The starting design was a 125-residue nanobody, modelled against a DUF1937 domain-containing protein from Hyphomicrobiales, with all three CDR loops and part of its framework on the target. Every structure and every shift in binding described here was computed, not measured.

Target: MCNACQGAGLALEDLRHVPGFIYLATPYSKYAAGLEAAATEASRIAARLMARGFRVLSPIAHSHAVSEAGSLDKMDPDLWAYQDRPLLDAAAAVVVVLMPGWAESAGVRAEIDIARKHRKPIVFLHPEHA

Starting nanobody: QLQLQESGPGLVKPSETLSLTCTVSGGSTSPIVTNDGWIRQPPGKGLEWIGHIFNGETTQYNPSLENRVTISVDTSKNQFSLKLSSVTAADTAVYYCARQDVIKTPEGLRLFDYRGQGTLVTVSS

Structure prediction before any mutation:
Amino acid sequence: MCNACQGAGLALEDLRHVPGFIYLATPYSKYAAGLEAAATEASRIAARLMARGFRVLSPIAHSHAVSEAGSLDKMDPDLWAYQDRPLLDAAAAVVVVLMPGWAESAGVRAEIDIARKHRKPIVFLHPEHA
Amino acid sequence: QLQLQESGPGLVKPSETLSLTCTVSGGSTSPIVTNDGWIRQPPGKGLEWIGHIFNGETTQYNPSLENRVTISVDTSKNQFSLKLSSVTAADTAVYYCARQDVIKTPEGLRLFDYRGQGTLVTVSS
């Protein structure tokens, strides 16, 4: 490894051999391009990480598709917290993607807080580095 | 920009505590998130994540090591450290310190991943 190198996604690569899957934390309602675009971007990032050999779960990619199919309220925080919490608990790590709106997202903030409280690894990832 | 440098003894006796320090130098920005951590690579094996300390506050450790590992921060010296107790030959590895910074700039958010050059620690009687 090069002394002066800083590499895109090095922090994520450090977790490659931790057993389990990564939980991909991305904004939804705070993504300026809209909910469909938020879900599409979350899915694209998840797909790129899967192609790199990571086991990845995107709660947004899952819940958006389900809510569309079943006409569920995409903005019901209690519903999605209830669905997502066991998945977050089971994850080996949380990867926070720095998509626009991530810092303003109550959902992402809650996921970070839960990960900290339960001492779950947290890594940040820029979308360009996925 | 930032540079990370590992320091500490290269040779540690079995059953003793491995102690390493990472010194962070350079840079003048105030990150909104920092994540300081340690990784190792035993000879002929892949990288193994040891743990990190999030915002200098909460620690996360590899479950296989968590009962022997302590990561701590000394912000006044721009340093963070690793202590690994009760070492055996299996703990011989190149140890790397690492940092992830999230920085808010007028142009948006920037993410920087830094890693030190690595230091070999040999556990030998």

With residues numbered sequentially along each chain, the interface centred on a target strand, I122 to F124, whose backbone formed hydrogen bonds with the binder's N35, H52 and Q100. CDR2 met a basic patch made of target R116, R119 and K120. CDR3 reached target L98 and W102, as well as the stretch from Q6 to A11, while framework side chains gathered around target D14.

The first step, N35F in CDR1, ranked far lower than the starting design. The asparagine had hydrogen-bonded to the backbone of target I122, and the variant had no reliable pose. Phenylalanine cannot supply that bond, and its ring may also have crowded the strand.

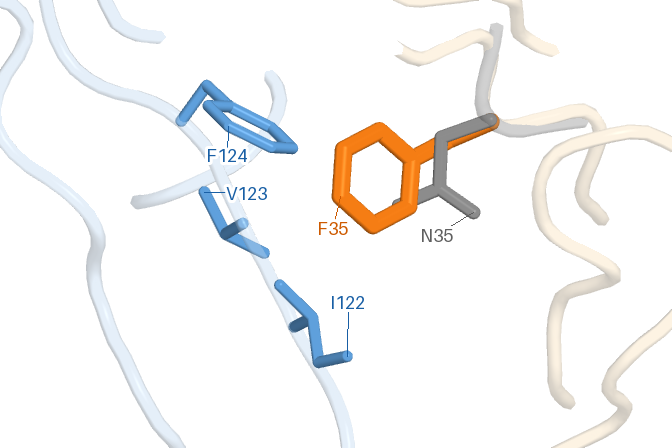
N35F laid onto the earlier pose beside target I122, V123 and F124, with the old side chain gray, the new one orange and target residues blue. Each close-up shows one of several predicted models, with close polar atoms joined by dashes; the text follows the consensus of the predictions, so the two can differ.

Pairing V102W with L111M in CDR3 was predicted to diminish binding sharply. Both original side chains had rested against target L98 and F124, and the variant could not be placed with confidence. Tryptophan may have been too bulky for the valine's space, though neither edit was tested alone.

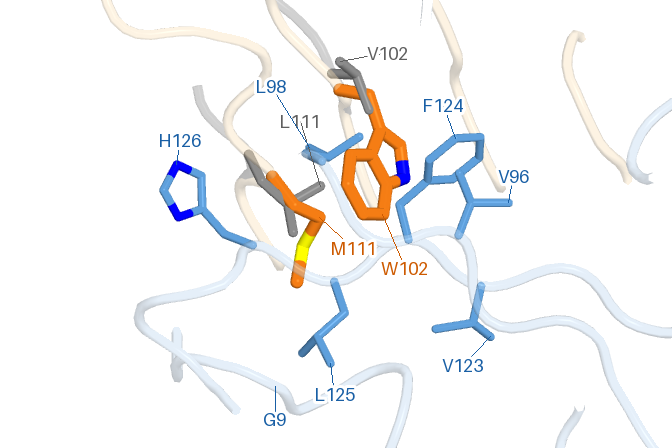
V102W and L111M overlaid on the earlier pose, near target L98, F124 and L125.

With Q60D in CDR2, the nanobody was much less likely to bind, by the model. Glutamine had lain along target R119, K120 and P121. An acid might seem suited to those basic neighbours, but no convincing pose emerged, and the old contacts do not explain why.

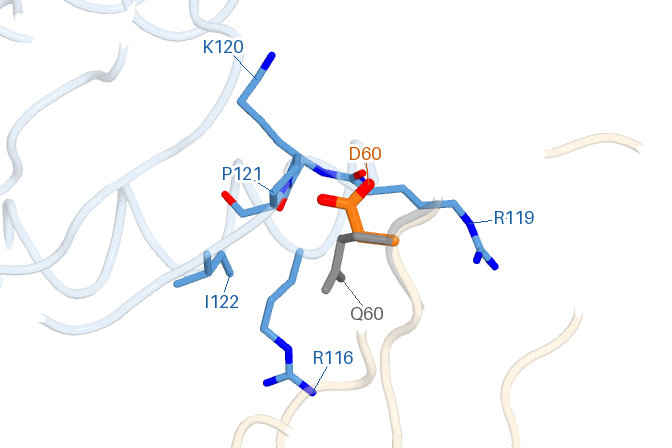
Q60D set on the earlier pose, facing target R119, K120 and P121.

F54T, also in CDR2, was far inferior by the score. The ring had spanned target I112, R116, I122 and F124, and without it the binder's placement became uncertain. Threonine was probably too small and polar to cover this mostly hydrophobic surface.

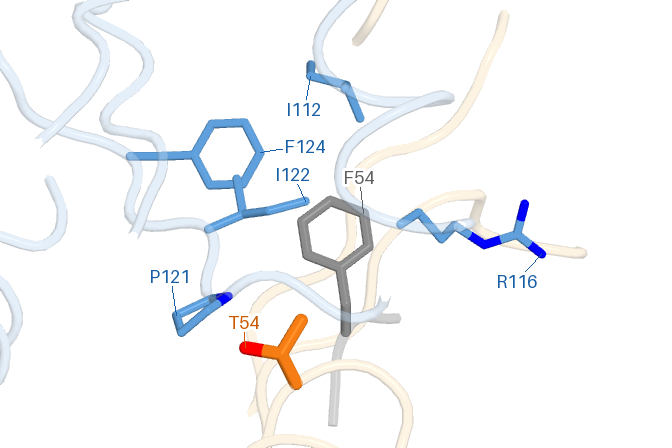
F54T with target I112, R116, I122 and F124.

The CDR3 edit F112T ranked far lower too, and gave no dependable pose. The phenylalanine had only grazed target Q6, too little to account for such a drop. A hydrophobic residue here may instead have helped hold the loop in shape.

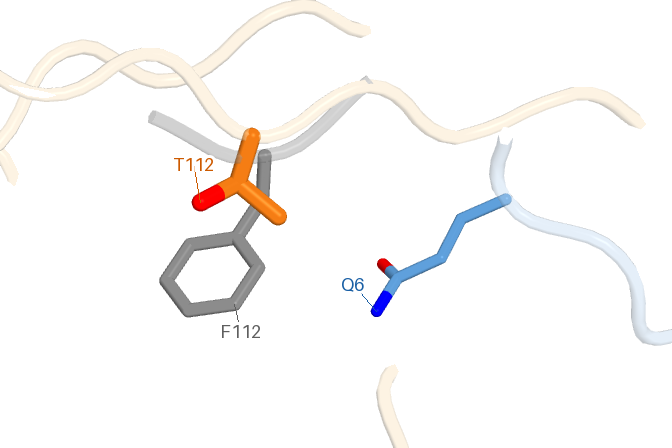
F112T superimposed on the earlier pose, next to target Q6.

Combining N35D with F112S was predicted to weaken binding greatly, and the complex was left ill-defined. Aspartate lacks the amide hydrogens that N35 probably offered to the backbone of target I122, while serine again made binder position 112 polar. Either edit could have been responsible.

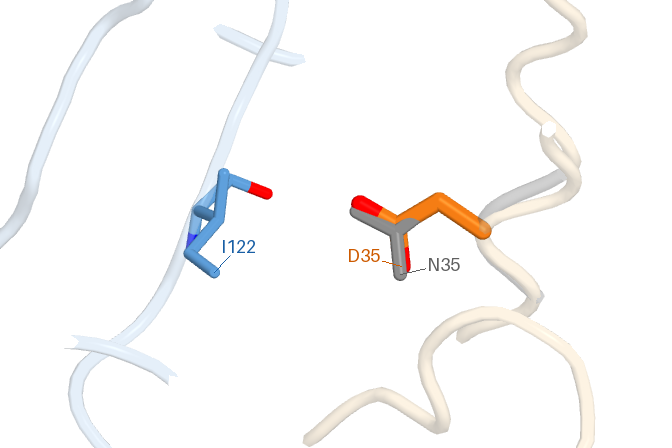
N35D laid onto the earlier pose, opposite target I122.

T58W in CDR2 made binding much less likely in the model. Threonine had hydrogen-bonded to target R116, and no trustworthy pose was found for its replacement. Trading a small hydroxyl for a large indole plausibly cost that bond and crowded the basic patch.

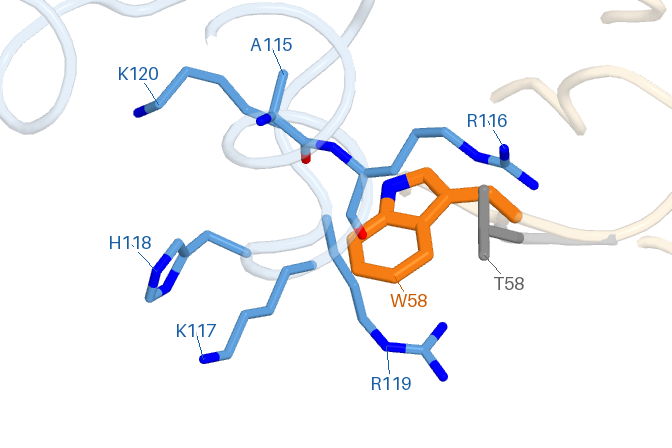
T58W placed on the earlier pose, along target A115 to K120.

Next door, T59D was far inferior by the score. Threonine had hydrogen-bonded to target R119 through both backbone and side chain, whereas aspartate kept no lasting contact. The pose shifted, separating binder W49 from target D14 and V18, and binder Q60 from target K120. Hydrogen-bond geometry seems to have mattered more here than opposite charge.

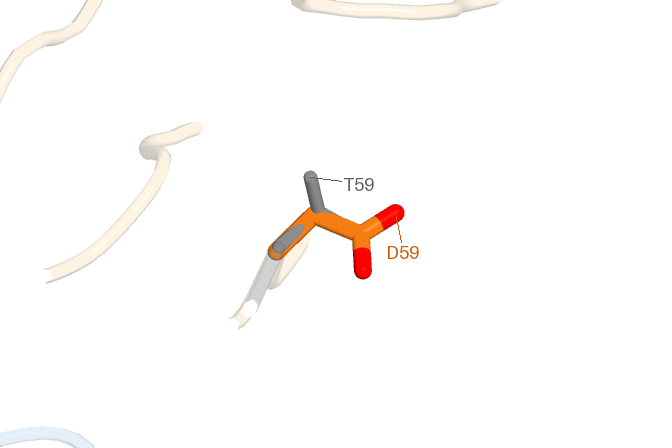
T59D, with the old binder laid onto the new pose.

N55D, in the same loop, was predicted to boost binding, and this variant replaced the starting design as the incumbent. Asparagine had made no stable target contact, while aspartate just brushed target R116. Binder T58 now also leaned on that arginine, although binder R115 lost its contact with target L10. A likely explanation is that the acid added attraction to the basic patch without giving up an existing hydrogen bond to the target.

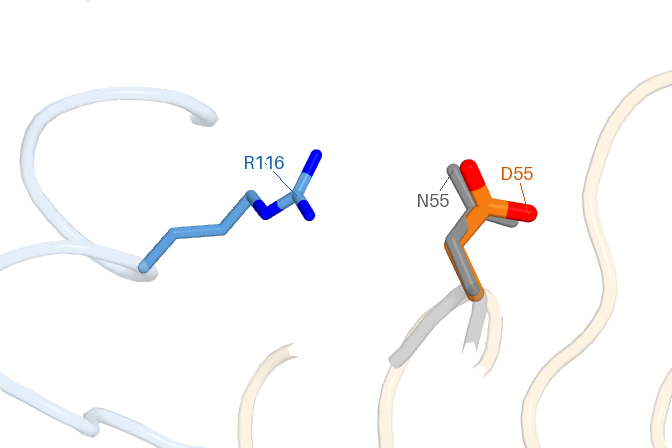
N55D beside target R116.

Against this incumbent, the CDR2 pair H52Y and D55R ranked far lower and yielded no credible pose. Histidine had been in light contact with target L15 and P121 to V123, where a larger tyrosine might not fit. Arginine, meanwhile, would put a positive charge near target R116. The two possible effects could not be separated.

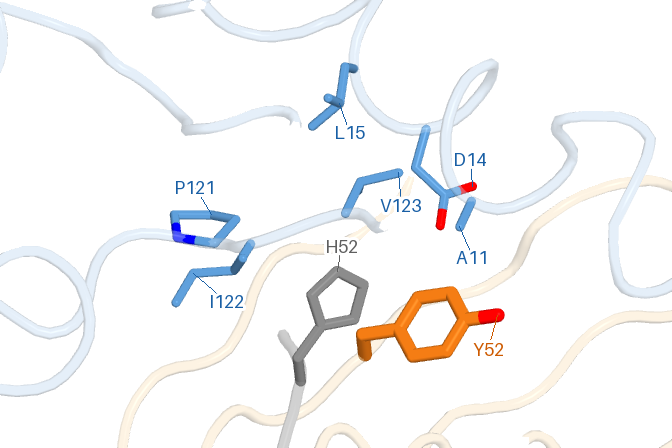
H52Y among target L15, P121, I122 and V123.

F54E was predicted to diminish binding severely. The ring's contacts with target I112, R116, I122 and F124 gave way to an uncertain placement. Even with the arginine nearby, burying a carboxylate against hydrophobic side chains was probably too costly.

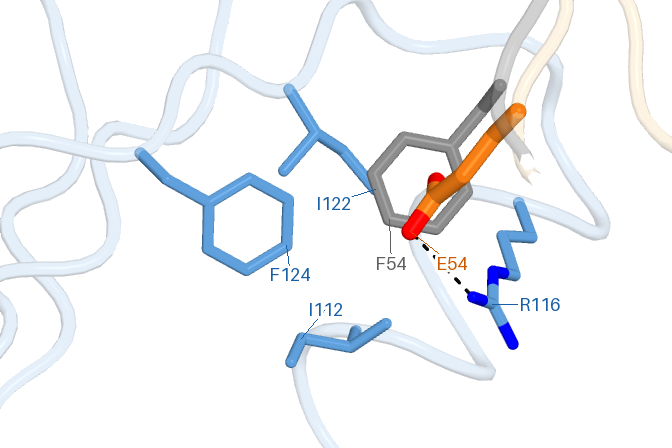
F54E facing target I112, R116, I122 and F124.

In CDR3, R110E with L111P was superior by the score, and both edits joined N55D in the incumbent. Arginine had had no steady partner, whereas glutamate lightly touched target L98 and H126. Proline kept the leucine's contacts with those same residues but gave up target F124 and L125. Elsewhere, binder D113 settled against target A11, binder R115 regained target L10, and binder V102 left target L98. Proline may have stiffened the loop in a useful shape, or the charge reversal may have helped, so the credit belongs to the pair.

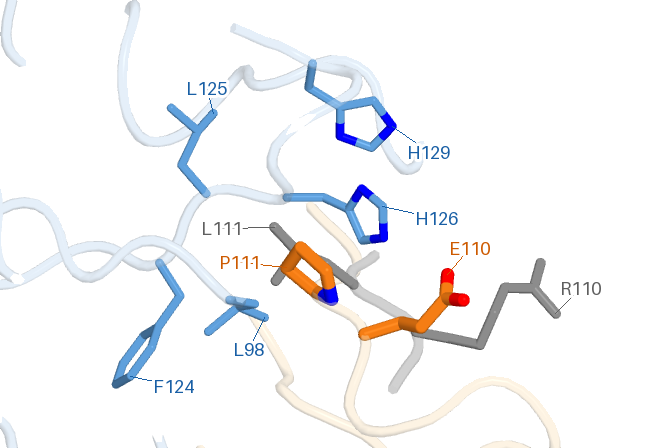
R110E and L111P near target L98, F124, L125, H126 and H129.

F54L ranked lower than the new incumbent. Leucine still lay against target R116 but lost I112, I122 and F124, and a new salt bridge between binder D55 and target R116 did not make up the difference. The penalty was milder than those for threonine and glutamate on earlier incumbents, suggesting that hydrophobicity helped but the ring's reach mattered too.

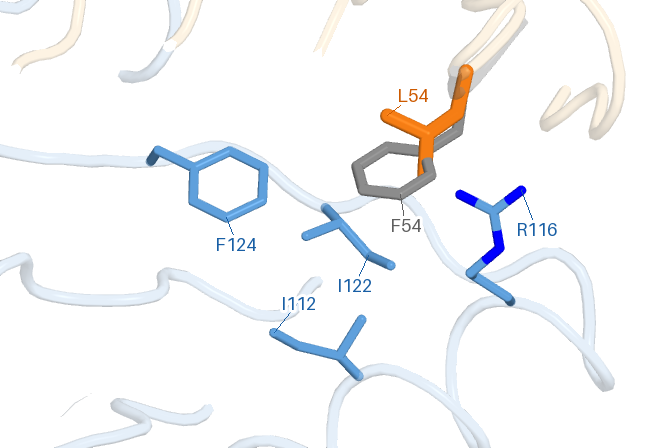
F54L alongside target I112, R116, I122 and F124.

Q60N with F112I left predicted binding about the same, so the incumbent stayed. Asparagine preserved the glutamine's contacts with target R119, K120 and P121. Isoleucine sat more firmly against target Q6 than phenylalanine had, and binder P111 picked up target F124. Unless opposing effects cancelled, a neutral amide at binder position 60 and a hydrophobic residue at 112 appear to have been enough.

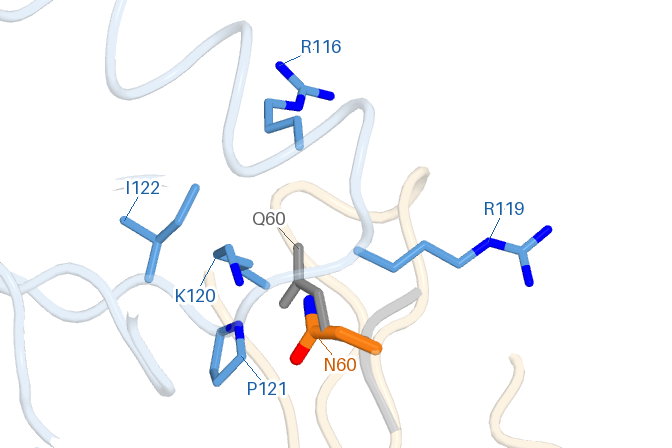
Q60N beside target R119, K120 and P121.

L109F in CDR3 made the nanobody more likely to bind, by the model, and was carried forward. Leucine had rested on target W102 alone, while phenylalanine kept that contact and extended to A103. The broader aromatic side chain probably covered the tryptophan and its helical neighbour more fully.

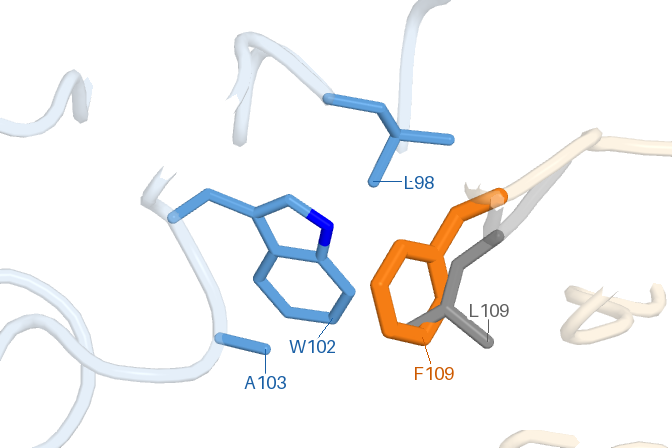
L109F with target L98, W102 and A103.

Q100M, also in CDR3, was far inferior to that incumbent by the score. Glutamine had nestled against target A11 and F124 while hydrogen-bonding to the F124 backbone, and the variant had no well-defined pose. Methionine is similar in size but has no amide, which points to the lost bond as the likely cause.

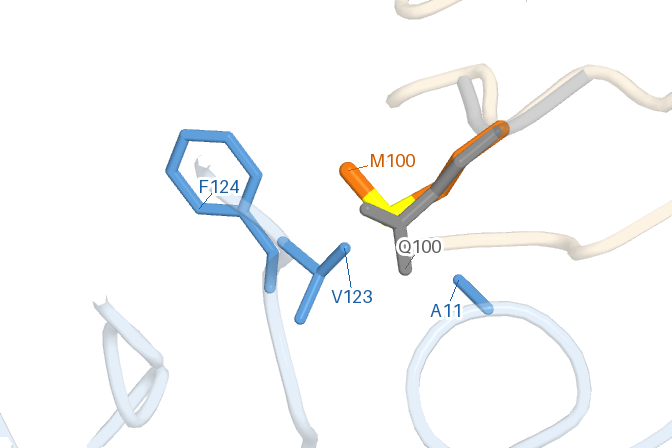
Q100M overlaid on the earlier pose, near target A11, V123 and F124.

The best design of the series carried N55D, L109F, R110E and L111P. It ranked far higher than the start, and its interface was predicted with confidence.

Final nanobody: QLQLQESGPGLVKPSETLSLTCTVSGGSTSPIVTNDGWIRQPPGKGLEWIGHIFDGETTQYNPSLENRVTISVDTSKNQFSLKLSSVTAADTAVYYCARQDVIKTPEGFEPFDYRGQGTLVTVSS

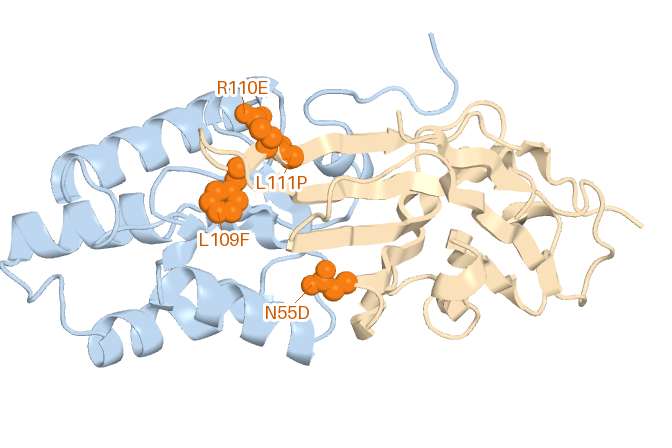
The whole final complex, with the target pale blue, the binder pale orange and side chains that differ from the start as orange spheres.

For this target, the predictions favor a binder that satisfies the backbone of the I122 to F124 strand and covers its hydrophobic side chains. That means amides at binder positions 35 and 100, and phenylalanine at 54. Facing the basic patch, they favor threonines at binder 58 and 59, a neutral amide at 60 and an acid at 55, beside the salt bridge from binder E57 to target R116.

In CDR3, they favor phenylalanine at 109 over target W102 and A103, the E110 and P111 pair, and a hydrophobic residue at 112. Binder D113 hydrogen-bonded to the backbone of target G9 to A11, binder W49 covered target L15, V18 and P121, and binder R115 paired with target D14, though none of these positions was varied.

The predictions argue against removing the amides that grip the strand, shrinking or charging binder F54, putting a bulky ring at 58, or making 112 small and polar. They also discourage adding acids simply because a target arginine is near: in CDR2, an acid helped at the previously idle position 55 and hurt at 54, 59 and 60, where it displaced a side chain already engaged with the target.